A methionine on one of the target's helices lies at the heart of this site, touched by all three helices of the starting binder. More methionines and small alanines form a greasy patch around it, with lysines along the rim. The target is a DUF2383 domain-containing protein from Oscillospiraceae, and its partner is a 76-residue minibinder.

Target sequence: MNDKEEKDTVKLLRQCDAGIKMGIGAINDVIPKAGDADLEDILKKSVKEHEKLRSEAEQLLNSWGRVGKNPSAMAKAMSTVKTDLTLMNGTEQDAAELVSKGCSMGIDKLRQSMDKYAAADGGSRKLTRDLISAEQRLMTDLKKYL

Starting binder: MELTDEEFDELIEILAERLAEAAEEIEEEGGEDDEESSDLYKEVARRMLYFAKRTYGGQADELFDALFWIAFDADD

Folding the sequences together gives this model.
Amino acid sequence: MNDKEEKDTVKLLRQCDAGIKMGIGAINDVIPKAGDADLEDILKKSVKEHEKLRSEAEQLLNSWGRVGKNPSAMAKAMSTVKTDLTLMNGTEQDAAELVSKGCSMGIDKLRQSMDKYAAADGGSRKLTRDLISAEQRLMTDLKKYL
Amino acid sequence: MELTDEEFDELIEILAERLAEAAEEIEEEGGEDDEESSDLYKEVARRMLYFAKRTYGGQADELFDALFWIAFDADD
């Protein structure tokens, strides 16, 4: 085990952990404004999938003797405010567009993080790819509302 | 009002510095996880979003999203 591998692994996992927590919070902000039962179910299932991934991320961090990372309070506030203002008089389509845009941005960020932390181990890279896949599945499920 | 790429990047740097200053001030008064501090973070974010929409029109969402990622990446 080399120092670069551990450093990049921990940084990638902490980025994933913060991102998953941010995603869960963002989706939960949308759920009460979804208005459609099928859309709400899609979002709730995604939250459950994200929570499993969060547990996996924290389990991997724990195996390295490290703790997770919370998203910054300013970032959380910015997401909540954008959601509230965007959906104040929004439609089901507006909610799906907002979440789908967030998924796309998150995927881009996760891919950039894997490139930045290139020495990260296979487990952390697999978790990151699983998270990208979860975002892609959510985007696919939302297409019928777009 | 449309910004060139150079003007957009410069504005991002200015606004990002302002957000960092606001976050530090809020942390000094109550801490990041305090409920009162959460309301202060939201007020800053709301003012920033309204300012961006009023001033920059169609680029407001792009500006706000760029600032979001800067705030998200802000860690010790």

All structures and binding changes here are computed predictions, not laboratory measurements. Each design makes its swaps in the incumbent, the best binder so far.

## Design 1: position 41

The swap is Y to N at position 41, in the binder's second helix, where the tyrosine rests on target A73 and M74. With asparagine, the modelled complex seems far more loosely bound. N41 reaches only M74, and binder A45 loses target A77. A short polar amide probably covers this nonpolar surface less well than a ring. The starting binder remains the incumbent.

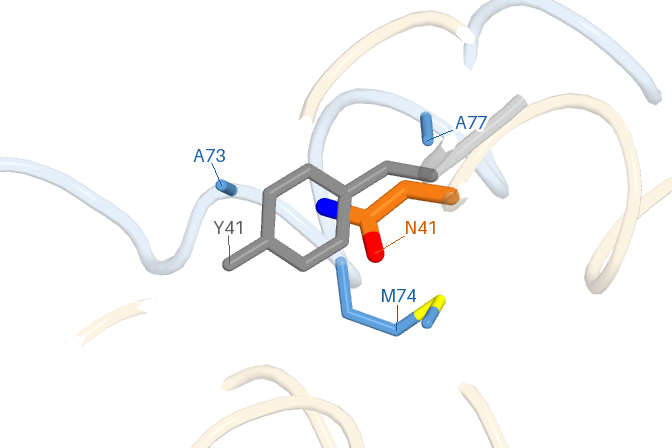
Y to N at position 41 beside target A73, M74 and A77, with the old side chain gray, the new one orange and target residues blue. In every panel, a dashed line is a polar contact in that particular model; only those that persist from model to model count as bonds in the text.

## Design 2: positions 19 and 71

This design pairs L to F at position 19 with A to S at position 71. L19, in the first helix, touches target M74 and M78; A71, in the third, meets target M74 and A75 and hydrogen-bonds through its backbone to S72. The pair is predicted to diminish affinity sharply and is dropped. F19 loses M74, while S71 keeps the alanine's contacts. Extra bulk or a partly buried hydroxyl could be responsible.

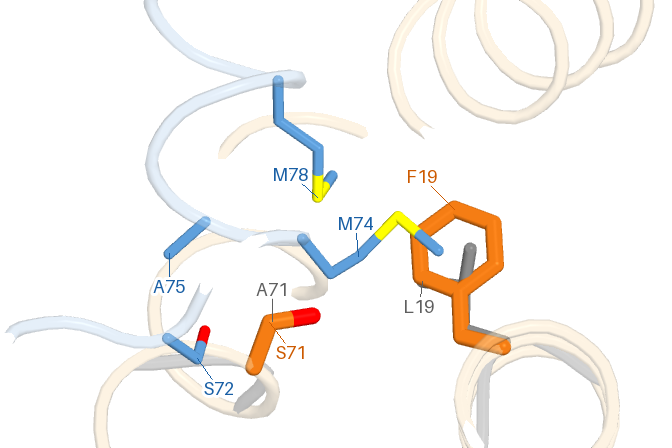
L to F at position 19 and A to S at position 71, with target S72, M74, A75 and M78.

## Design 3: positions 64 and 68

The third helix takes F to H at position 64 and F to Y at position 68. F64 lies against target M78 and K82, and F68 against target M22, A75 and M78. Adding both is expected to make binding much weaker, so the incumbent stays. The binder no longer docks reliably, leaving no contacts to interpret. More polar rings may suit the methionine patch poorly, though neither swap is isolated.

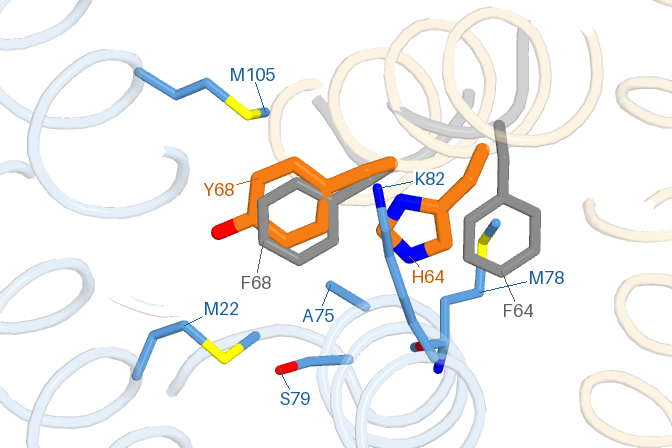
F to H at position 64 and F to Y at position 68, near target M22, A75, M78 and K82.

## Design 4: position 55

The swap is T to E at position 55, a second-helix residue with no lasting target contact. Grafting it onto the incumbent improves its predicted grip, and E55 is carried forward. The glutamate also stays clear of the target, so contacts do not explain the gain. Added negative charge might complement the lysine-rich site from a distance.

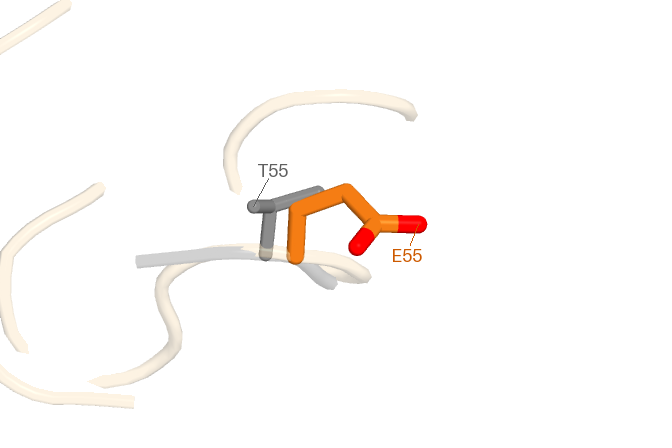
T to E at position 55, with no target residue near enough to draw.

## Design 5: position 41

With E55 in place, the swap is Y to N at position 41, whose ring covers target A73 and M74. Checked in silico, it looks like a large downgrade and is dropped. As before, N41 holds only M74 and binder A45 parts from target A77, suggesting that the ring helps seat the second helix.

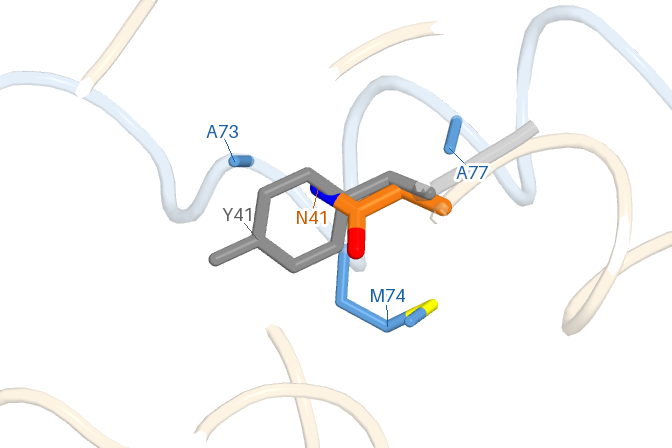
Y to N at position 41, with target A73, M74 and A77.

## Design 6: positions 41 and 64

Here Y to N at position 41 accompanies F to Y at position 64. Y41 touches target A73 and M74, and F64 touches target M78 and K82. With both swaps, the computed complex seems much more loosely bound, and the incumbent stands. Y64 keeps its neighbours and adds a hydrogen bond to the M78 backbone. N41 loses A73, binder M48 gains target M78, and binder Y50 leaves target L85. The asparagine alone could account for the decline, so little is learned about Y64.

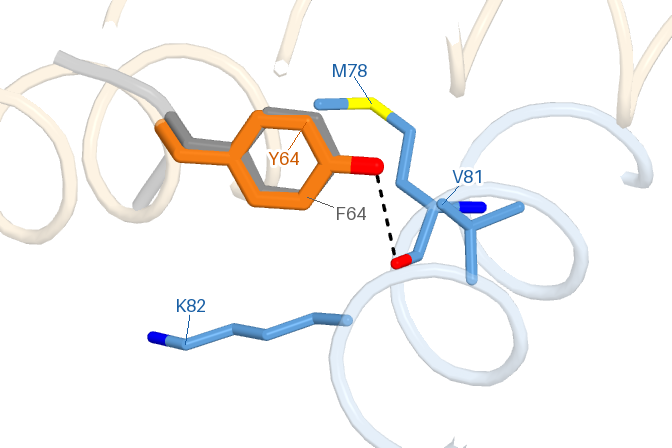
F to Y at position 64, with target M78, V81 and K82.

## Design 7: position 75

The swap is D to G at position 75, in the binder's tail, where the aspartate only grazes target K69. It seems to diminish predicted affinity greatly and is not kept. G75 brushes target K69, N70 and S72, while binder L19 loses target M78. Lost charge or a floppier tail may matter in this background, but such faint contacts hardly explain so large a drop.

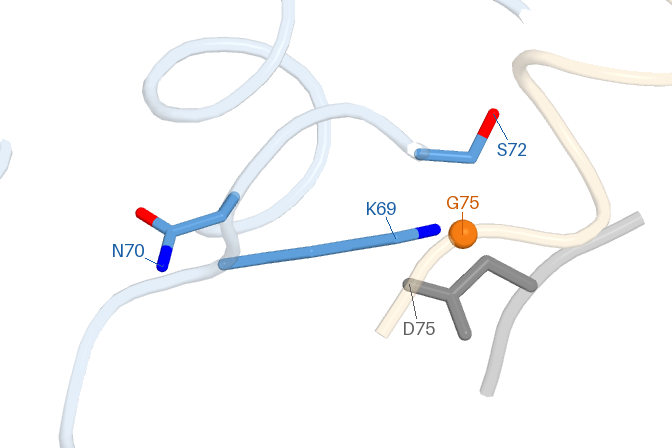
D to G at position 75, with target K69, N70 and S72.

## Design 8: positions 20 and 41

This design combines A to Q at position 20, which has no stable target contact, with Y to N at position 41, over target A73 and M74. Adding them is predicted to make binding far weaker, so neither is kept. Q20 finds no partner and N41 loses A73. Binder L19, A45 and Y50 lose target M78, A77 and L85 respectively, although binder M48 gains target M78 and binder F72 gains target A75. The missing tyrosine is again a sufficient explanation.

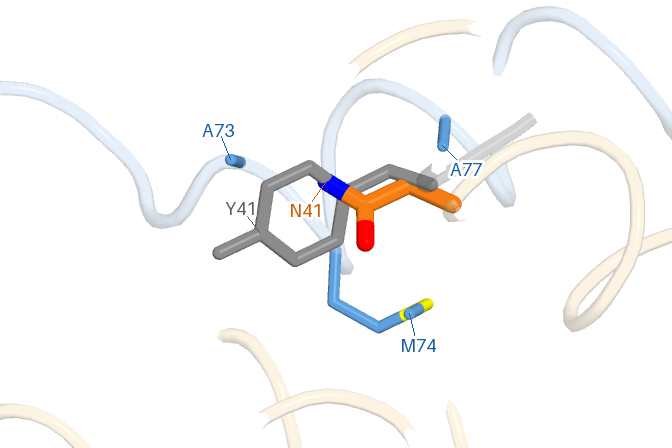
Y to N at position 41, next to target A73, M74 and A77.

## Design 9: positions 68 and 72

The swaps are F to I at position 68 and F to Y at position 72. F68 spans target M22, A75 and M78; F72, a turn further on, nestles among target A18, G19, M22, P71 and K109. In silico, the pair looks like a major downgrade and is dropped. I68 retains only M78, and binder A71 loses target M74. Y72 hydrogen-bonds to the backbone of target Q15 and G19 but gives up P71. The new bonds apparently cannot repay the lost packing.

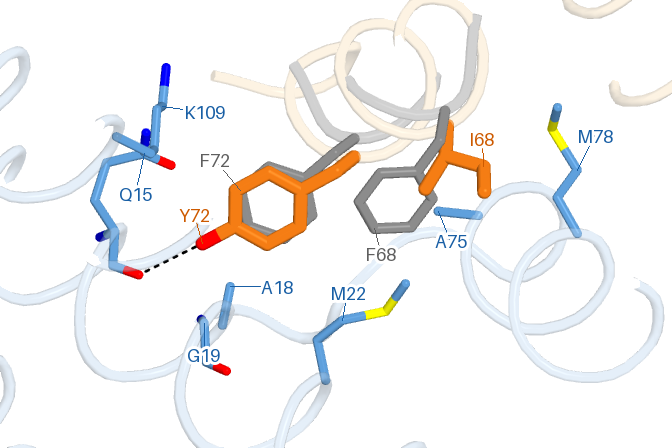
F to I at position 68 and F to Y at position 72, near target Q15, G19, M22 and M78.

## Design 10: position 72

The swap is F to D at position 72, whose ring contacts target A18, G19, M22, P71 and K109. With aspartate, the modelled complex seems far more loosely bound, and F72 stays. D72 forms a salt bridge with K109 and touches target A75, but abandons the ring's other partners. Binder F68 gains target M105, while binder Y50 loses target L85. Filling this nonpolar hollow appears to matter more than pairing a charge at its edge.

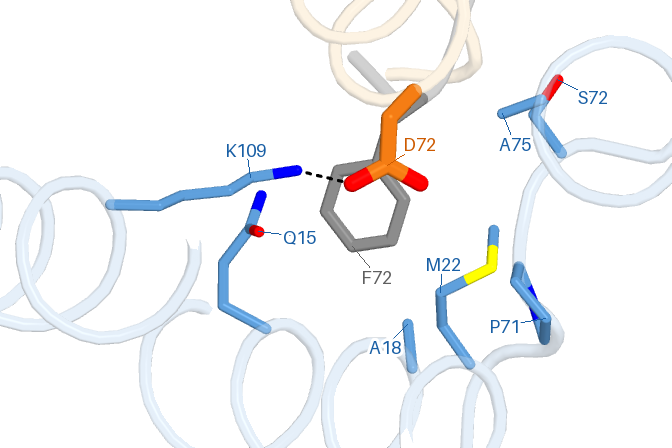
F to D at position 72, with target A18, M22, P71, A75 and K109.

## Design 11: position 61

The swap is D to Y at position 61, a third-helix residue that skims target K82. It seems to diminish computed affinity severely and is discarded. No dependable binding arrangement emerges, so the cause is uncertain. A bulky, rigid ring may fit badly at this edge.

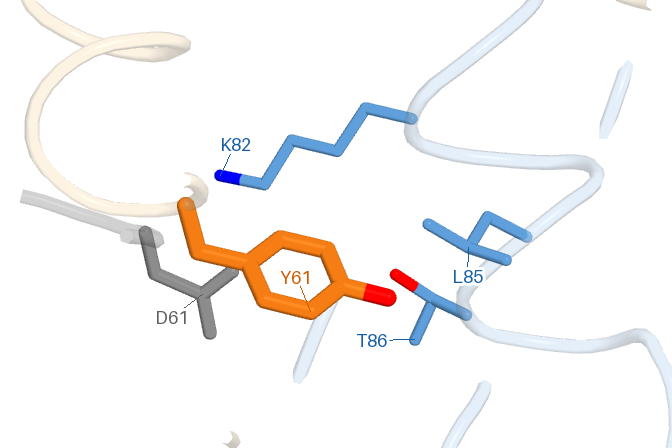
D to Y at position 61, with target K82, L85 and T86.

## Design 12: positions 42 and 75

This design joins K to Q at position 42 with D to G at position 75. K42 leans on target A77 and V81, and D75 just reaches target K69. Adding both should make binding tighter, by prediction, and this becomes the incumbent. Q42 keeps the lysine's contacts, and the G75 backbone hydrogen-bonds to K69. Since G75 alone fares badly in the same background, Q42 makes the difference, perhaps by removing a positive charge near a lysine-rich surface. Whether Q42 would help alone is untested.

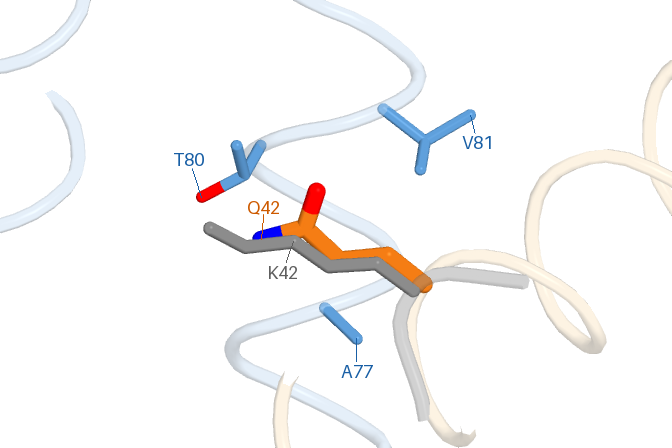
K to Q at position 42, with target A77, T80 and V81.

## Design 13: positions 52 and 64

The swaps are A to L at position 52, which has no persistent target contact, and F to Y at position 64, against target M78 and K82. Grafting them onto the incumbent improves its modelled grip, and both are carried forward. Y64 preserves the packing and hydrogen-bonds to the M78 backbone, while binder R46 lets go of target V81. L52 stays off the target but might firm up the binder's fold. Either swap could supply the gain.

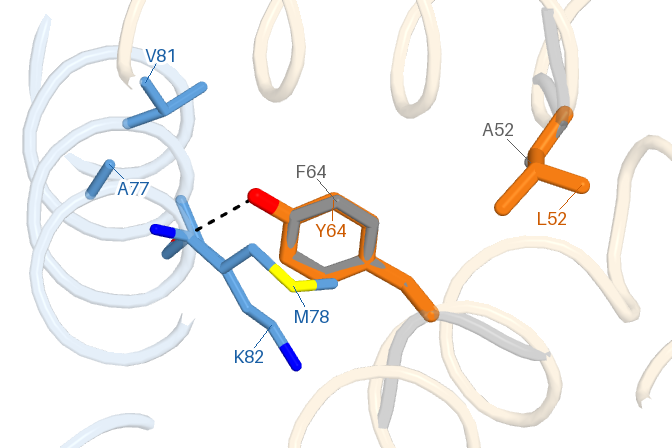
A to L at position 52 and F to Y at position 64, with target A77, M78, V81 and K82.

## Design 14: positions 37 and 41

Here S to G at position 37 comes with Y to N at position 41. S37 has no regular target partner, while Y41 covers target A73 and M74. Checked in silico, this looks like a downgrade, and the incumbent holds. N41 keeps both contacts this time, and binder A23 and R46 pick up target M74 and V81 respectively. However, binder A45 loses target A77, and binder D65 its salt bridge to target K101. Asparagine may be a poor substitute even when it reaches the same residues.

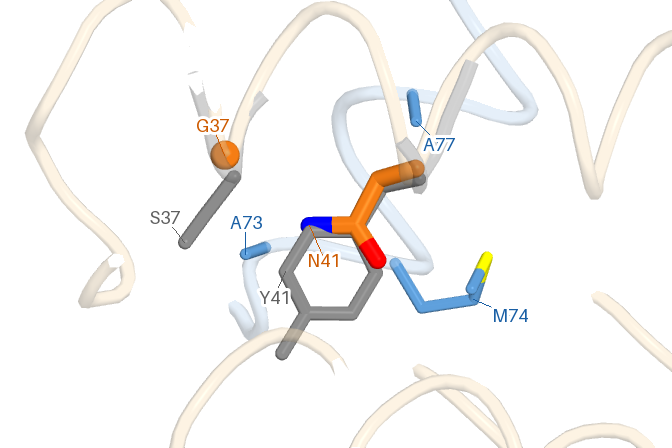
S to G at position 37 and Y to N at position 41, with target A73, M74 and A77.

## Design 15: position 2

The swap is E to H at position 2, in the binder's opening loop and off the interface. With histidine, the predicted complex seems about as tightly bound, so the incumbent is unchanged. H2 does not engage the target either, which probably explains the indifference.

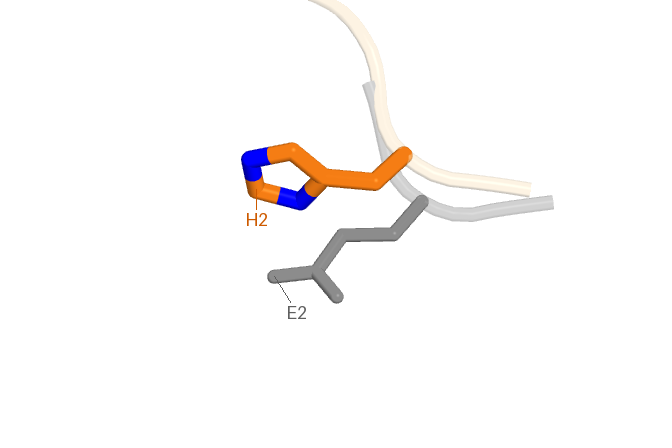
E to H at position 2, with no target residue close enough to show.

## Design 16: position 75

The swap is G to S at position 75, where the glycine backbone hydrogen-bonds to target K69. It seems to leave predicted affinity essentially intact, and G75 stays. S75 makes no lasting target contact, and binder D65 loses its salt bridge to target K101. Neither rim interaction appears essential.

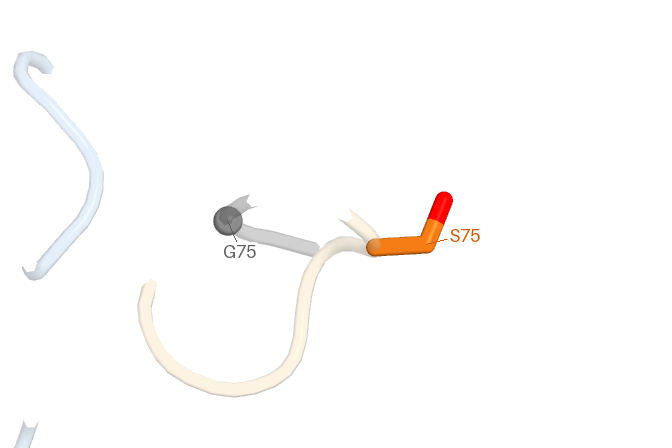
G to S at position 75, with the old binder laid onto the new pose and no target residue near enough to draw.

## Design 17: positions 2 and 61

This design pairs E to H at position 2, off the interface, with D to M at position 61, which grazes target K82. Adding them is expected to make binding little different, and neither is kept. M61 settles against K82 as binder Y64 leaves it. Binder R46 regains target V81, while binder D65 and F72 lose target K101 and P71 respectively. Flexible methionine may fit where tyrosine does not, but seems only to trade contacts.

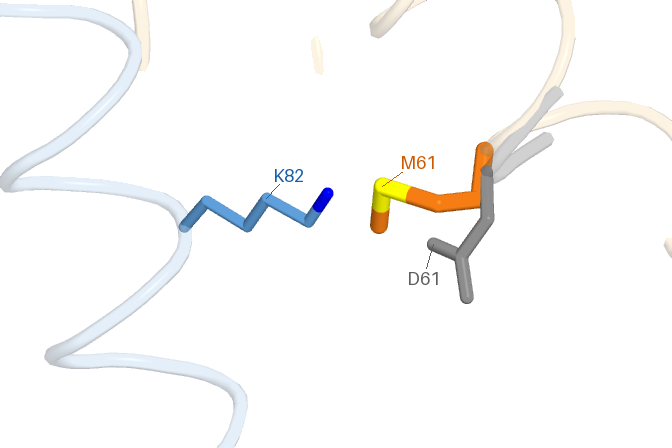
D to M at position 61, with target K82.

## Design 18: positions 41 and 54

The swaps are Y to N at position 41, over target A73 and M74, and R to E at position 54, which has no settled target contact. Grafting them onto the incumbent loosens its predicted grip, so both are dropped. E54 finds no partner, N41 loses A73, and binder A45 loses target A77. The pattern points to the missing ring, though E54 is not tested alone.

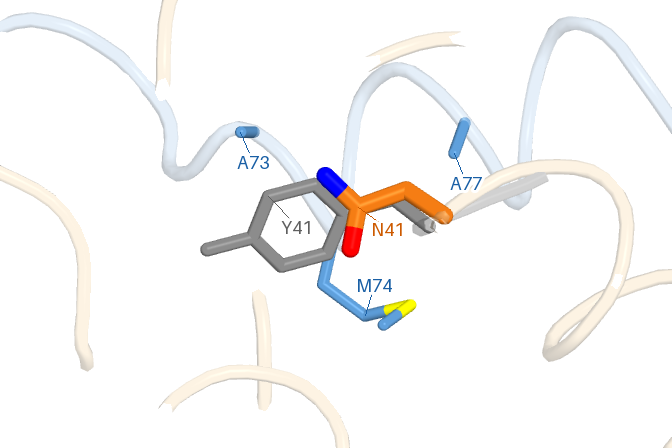
Y to N at position 41, alongside target A73, M74 and A77.

## What the target wants

Design 13 is the best overall, predicted to bind far better than the start and with a confidently modelled interface. It carries Q42, L52, E55, Y64 and G75.

Final binder: MELTDEEFDELIEILAERLAEAAEEIEEEGGEDDEESSDLYQEVARRMLYFLKREYGGQADELYDALFWIAFDAGD

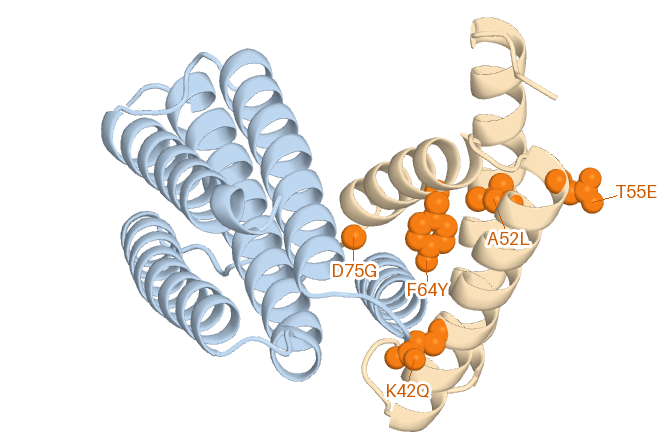
The whole final complex, with the target pale blue, the binder pale orange and side chains that differ from the start as orange spheres.

The predictions favor broad aromatic cover of the methionine patch: binder Y41 over target A73 and M74, binder F68 between target M22 and M78, and binder F72 against target A18, G19 and P71. Position 64 suits phenylalanine or tyrosine, the latter also bonding to the target backbone. Binder L19, V44, A45, Y50, W69 and A71 complete the packing, though none is tested individually.

At the rim, binder D65 and D73 pair with target lysines. Neutral Q42 and acidic E55 suggest that a more negative second helix can help, although E54 does not offset losing Y41. Position 2 tolerates histidine, and position 75 accepts glycine or serine in designs carrying Q42.

The predictions argue against small polar residues at positions 41 and 72, tyrosine at 61, and G75 while K42 remains. Paired swaps also counsel caution at 19, 68 and 71, and with histidine at 64. New hydrogen bonds and salt bridges appear worthwhile only when the aromatic packing survives.